User: What surface does this nanobody cover on its target, an MGMT family protein from a Bryobacteraceae bacterium?
Target sequence: MKLEEFRAIVRCIERGQVMTYAQVAAAAGYPTGARQVVWSLKACPPDVPWHRVVGKGLEVRLSGLPGLEQITRLELEGWRVRGRKLVRLEEESQSQLKAPRTTRRKNAAKTW
Starting nanobody: EVQLVESGGGLVQAGGSLRLSCVASGIYFPMMAMAWYRQPPGNERDWVATIVGYFFRYADSVKGRFTVSRDNAKNTLYLQMNSLEPEDTATYYCWDINSEIWGQGTLVTVSS

Model: It covers a largely nonpolar patch formed by two helical stretches, one bearing Ala8, Ile9 and Cys12, the other Gln23 and Ala26 to Ala28. Loop residues Met19 and Gly29 lie alongside. The binder meets this patch with CDR2, CDR3 and framework residues Tyr37 and Trp47. Numbering is sequential along each chain, with no antibody scheme. All structures and binding effects here are computed estimates that await experimental confirmation.

User: Does T50H/R57S/I97T in the binder weaken or strengthen binding?

Model: It weakens predicted binding, and no reliable pose emerges. In the starting design, Thr50 and Arg57 of CDR2 hydrogen-bond to the target backbone at Ala27 and Ala28, respectively, and Arg57 forms a salt bridge with Glu5. In CDR3, Ile97 rests against the target's Met19, Gln23 and Ala27. Any of the three mutations could be responsible.

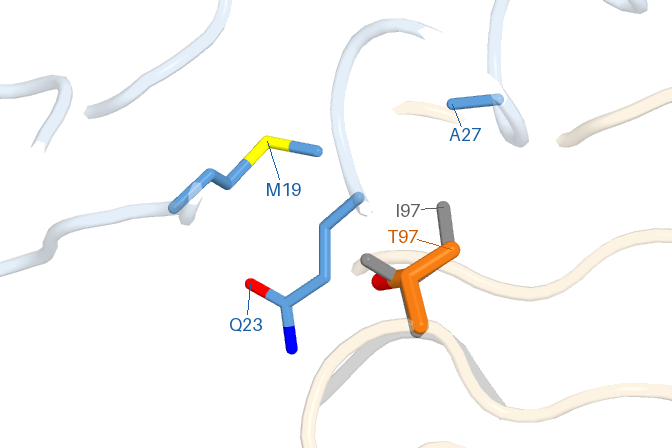
I97T near target Met19, Gln23 and Ala27, with the old side chain gray, the new one orange and target residues blue. Only one of the repeated predictions is pictured each time, with dashes for its possible hydrogen bonds; some don't hold up in repeat predictions, and the text doesn't count them.

User: In the model, does V52I tighten or loosen the complex?

Model: It tightens the modelled complex, making this variant the current lead. Val52 in CDR2 touches only the target's Cys12, whereas isoleucine also reaches Ile9 as the pose shifts. Its extra carbon probably fills out this hydrophobic contact.

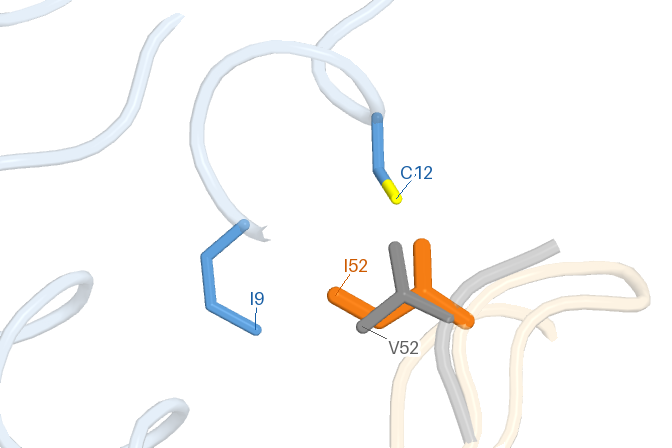
V52I beside target Ile9 and Cys12.

User: How would you characterise the impact of G26P/M32R/I97D on the bound state?

Model: The predicted bound state is greatly destabilised, with no dependable pose. The binder's Gly26 and Met32, in CDR1, have no steady target contact to lose. Aspartate at 97 would put a charge against the methyl group of target Ala27, a plausible cost, though the CDR1 mutations may also matter.

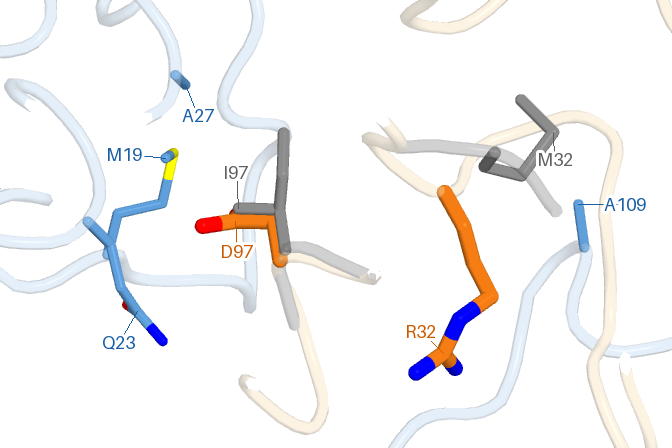
I97D and M32R, with target Met19, Gln23 and Ala27.

User: Is Y28D/T50M/I97E better, worse or the same as the current lead?

Model: Far worse, by prediction, and the model cannot place it with confidence. In the lead, binder Tyr28 lies against target Arg104, while Thr50 and Ile97 both contact Ala27. Methionine lacks threonine's hydroxyl and glutamate brings charge to a nonpolar spot, but their effects cannot be separated from that of Y28D.

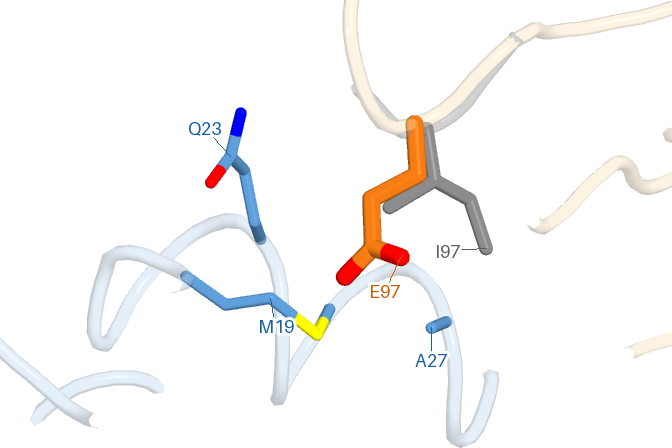
I97E near target Met19, Gln23 and Ala27.

User: Does P30Q/T50Y strengthen or weaken binding?

Model: It sharply weakens predicted binding, leaving the pose uncertain. Binder Pro30 has no steady target contact, so suspicion falls on position 50, where a large ring may not fit threonine's place against the backbone of target Ala27. Removing proline could also alter CDR1.

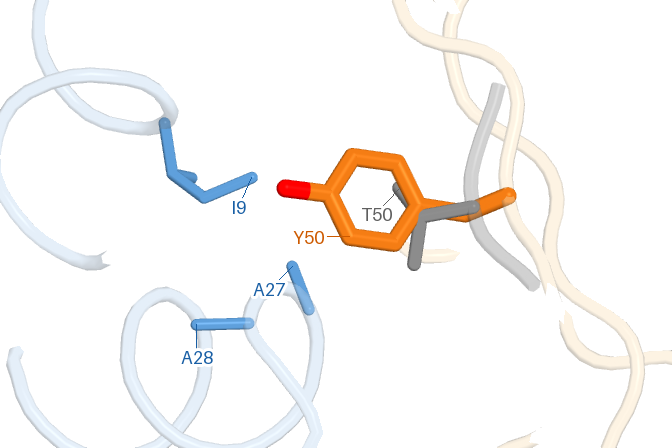
T50Y with target Ile9, Ala27 and Ala28.

User: Does I27V/I97V tighten or loosen the complex?

Model: It loosens the modelled complex. Binder position 27 loses only a glancing contact with target Thr102. Val97 keeps isoleucine's backbone hydrogen bond to Gln23 and its packing on Gln23 and Ala27, in a shifted pose, so the contacts offer no clear explanation.

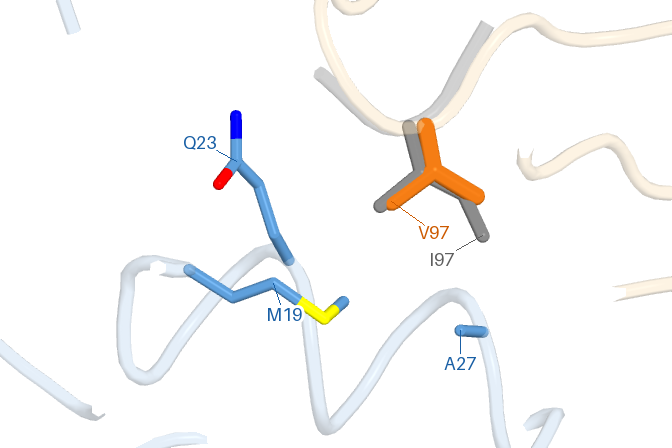
I97V beside target Met19, Gln23 and Ala27.

User: What does I52F/F55S do to the bound state?

Model: It strongly destabilises the predicted bound state, and no convincing pose remains. In the lead's CDR2, Ile52 covers the target's Ile9 and Cys12, and Phe55 covers Ala8 and Cys12. A ring at 52 may crowd that helix, while small, polar serine at 55 would likely leave it exposed.

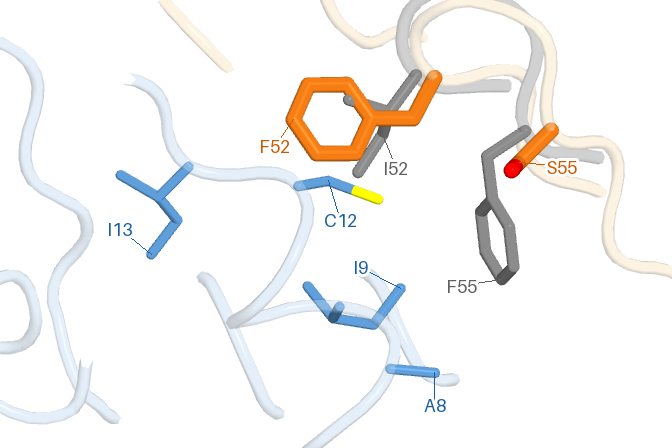
I52F and F55S, with target Ala8, Ile9, Cys12 and Ile13.

User: Is F55Y/N98M better, worse or the same for binding?

Model: Better in the prediction, so it becomes the current lead. The pose shifts, and Tyr55 adds target Ile9 to phenylalanine's contacts. In CDR3, Asn98 only brushes Gln23, whereas Met98 forms a backbone hydrogen bond with it and packs against target Met19. Both mutations extend nonpolar contact, so either could supply the gain.

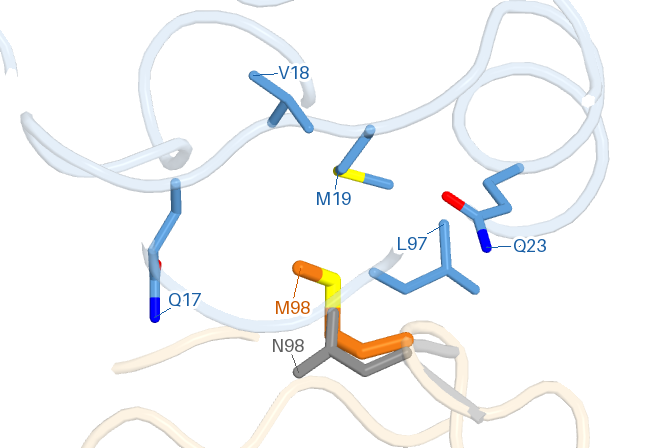
N98M near target Gln17, Val18, Met19 and Gln23.

User: Does going back with I52V weaken or strengthen binding?

Model: It weakens predicted binding. Valine now reaches both Ile9 and Cys12 on the target, as isoleucine does, but the pose moves. Binder Trp47 loses its contact with Ala28, and binder Glu100 its hydrogen bond to Gln23. The longer side chain may help seat the whole nanobody.

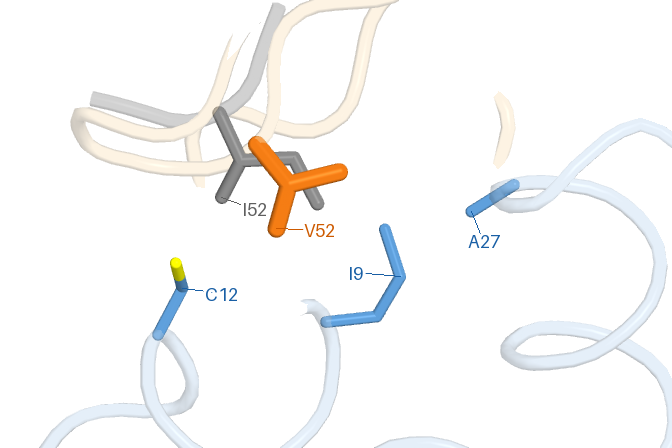
I52V with target Ile9, Cys12 and Ala27.

User: In the model, does S99R/E100D tighten or loosen the complex?

Model: It tightens the modelled complex and is carried forward. Neither serine nor arginine at binder position 99 contacts the target steadily, and Asp100 merely grazes Gln23, where glutamate makes a hydrogen bond. The benefit may be indirect: in the shifted pose, Trp95 of CDR3 gains packing against target Gln23 and Ala27.

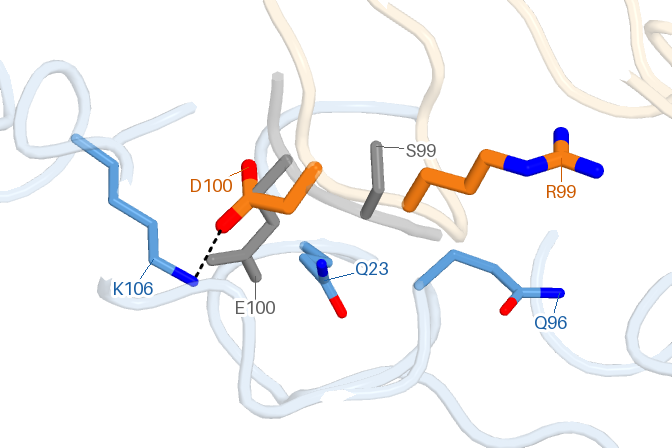
E100D and S99R, with target Gln23, Gln96 and Lys106.

User: How does T50G/I52Y affect the bound state?

Model: The predicted bound state is heavily destabilised, with no trustworthy pose. Glycine removes the binder side chain that hydrogen-bonds to the backbone of target Ala27. Tyrosine puts a bulky ring where isoleucine fits against Ile9 and Cys12. Either could be costly.

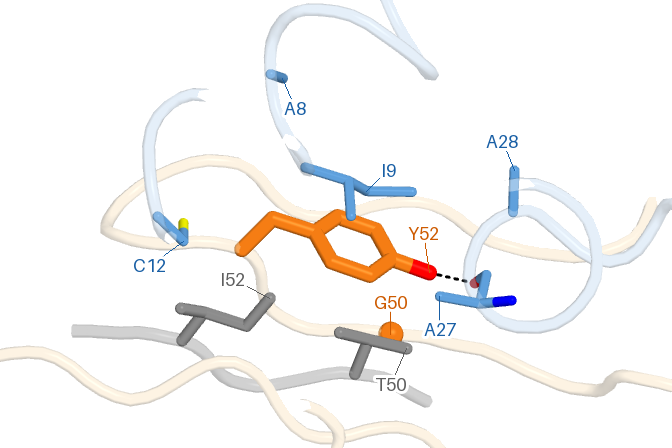
I52Y and T50G, with target Ile9, Cys12, Ala27 and Ala28.

User: How does I52P/R57K/D100E compare with the current lead?

Model: It is predicted to be far worse, and its placement is unresolved. Proline may distort CDR2 where Ile52 meets target Ile9 and Cys12. Lysine keeps the charge that Arg57 offers to target Glu5, and Glu100 appears in earlier leads, so proline is the likeliest cause, though it is not tested alone.

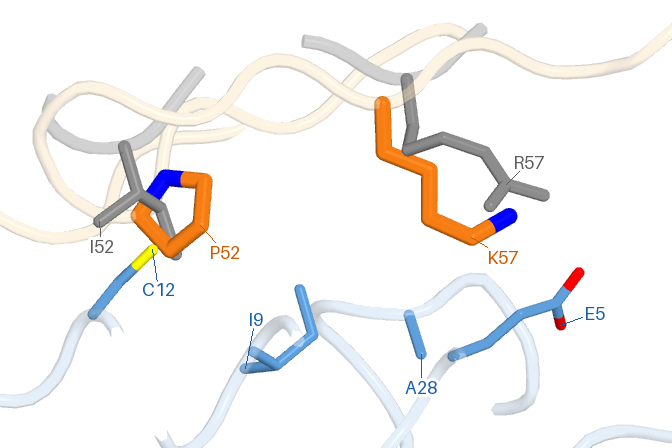
R57K and I52P, with target Glu5, Ile9, Cys12 and Ala28.

User: Does Y55F/I97T/D100E weaken or strengthen binding?

Model: It greatly weakens predicted binding, and no pose is well supported. Phe55 and Glu100 restore residues from earlier leads, which may undo some gains. Thr97 is the unfamiliar one, placing a shorter, more polar side chain where isoleucine leans on target Ala27, and it probably contributes.

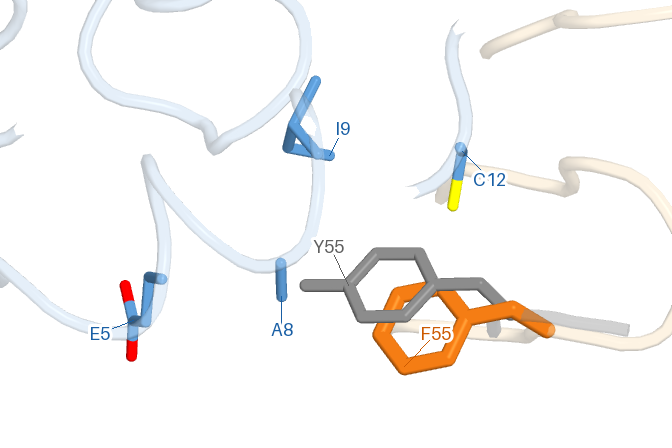
Y55F near target Glu5, Ala8, Ile9 and Cys12.

User: Does T50L/M98W tighten or loosen the complex?

Model: It loosens the modelled complex severely, leaving no credible pose. Leucine's side chain cannot replace Thr50's hydrogen bond to target Ala27. Flexible Met98 lies against the target's Ile13 and Met19 in the lead, and a rigid indole may be too large there.

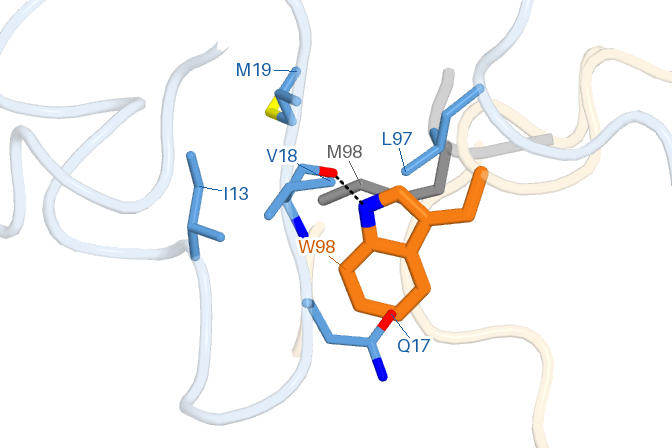
M98W with target Ile13, Gln17, Val18 and Met19.

User: What is the impact of D100A on the bound state?

Model: The predicted bound state is destabilised. Aspartate and alanine both just skim target Gln23, so direct contacts do not explain the loss. The pose shifts, and the carboxylate may matter for the shape or charge of CDR3.

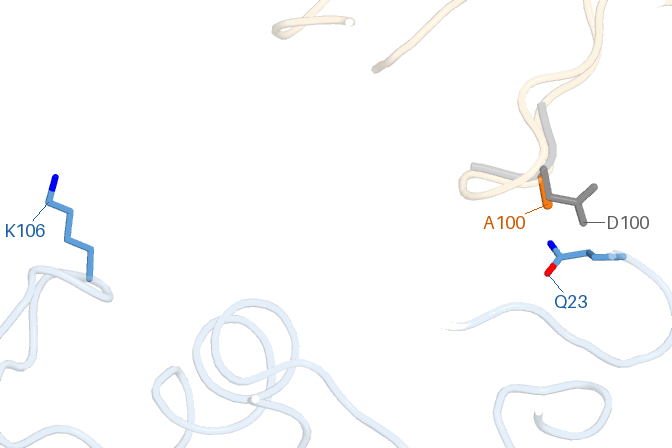
D100A near target Gln23 and Lys106.

User: Is F29G/M32I/Y55L better, worse or the same as the current lead?

Model: Better, according to the model, and it takes over as lead. Binder position 29 still has no steady contact, but Ile32 reaches target Gln17, which Met32 does not. Leu55 covers Ala8, Ile9 and Cys12 as tyrosine does, so a ring seems unnecessary. In the new pose, binder Ile97 regains Gln23 packing, while Trp95 leaves Ala27 and Arg57 loses its salt bridge to Glu5. No single mutation can be credited.

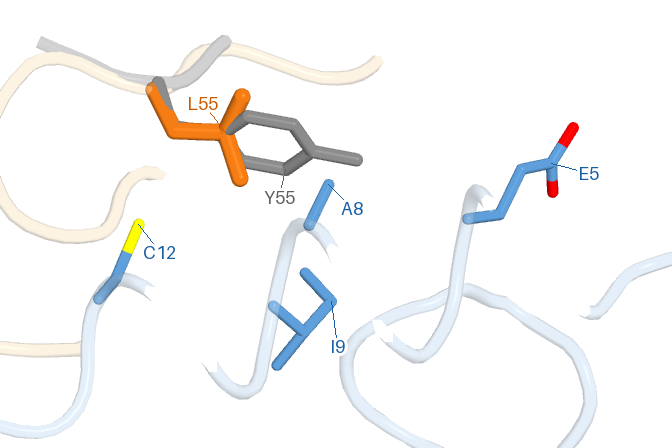
Y55L beside target Glu5, Ala8, Ile9 and Cys12.

User: Does W95F strengthen or weaken binding?

Model: It weakens predicted binding. Trp95 spans the target's Gln23 and Ala26, while the smaller phenylalanine hardly reaches Ala26. As the pose shifts, binder Ile52 gains Met19, and Met98 trades Gln17 packing for a backbone hydrogen bond to Gln23. These apparently fail to make up for the indole's broad face.

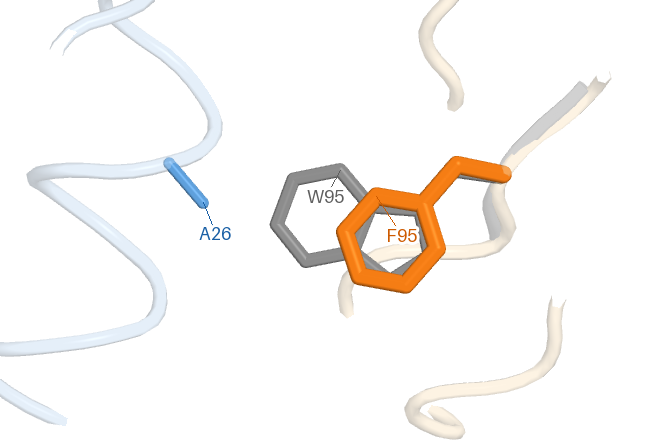
W95F beside target Ala26.

User: Which design comes out best overall?

Model: The one carrying F29G/M32I/V52I/F55L/N98M/S99R/E100D. It has a confidently modelled interface and is predicted to bind far better than the starting nanobody.
Final sequence: EVQLVESGGGLVQAGGSLRLSCVASGIYGPMIAMAWYRQPPGNERDWVATIIGYLFRYADSVKGRFTVSRDNAKNTLYLQMNSLEPEDTATYYCWDIMRDIWGQGTLVTVSS

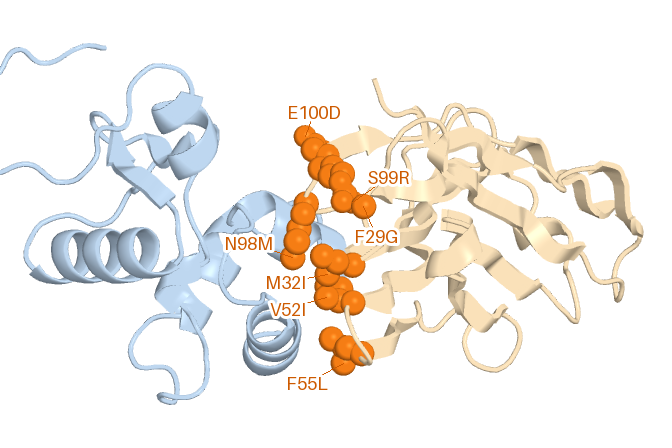
The final complex, with the target pale blue, the binder pale orange and side chains that differ from the start as orange spheres.

User: What does this target want from a binder?

Model: The predictions favor fitted hydrophobic side chains, supported by hydrogen bonds to exposed backbone. Over the target's Ala8, Ile9 and Cys12, they favor isoleucine over valine at binder position 52, with leucine or an aromatic residue at 55. Against Gln23, Ala26 and Ala27, they favor Trp95's large ring and Ile97. Binder Met98 and Ile32 extend coverage to the loop bearing Gln17 and Met19, although neither is tested alone.

Binder Tyr37 and Thr50 hydrogen-bond to the target backbone at Ala26 and Ala27, and Trp47 covers Ala28 and Gly29. Aspartate is preferred to alanine at 100 despite minimal contact, while the salt bridge to Glu5 appears dispensable.

The predictions argue against shrinking Trp95 and, less firmly because these mutations come in combinations, against replacing Thr50, putting aromatics or proline at 52, serine at 55, tryptophan at 98, or polar or acidic side chains at 97.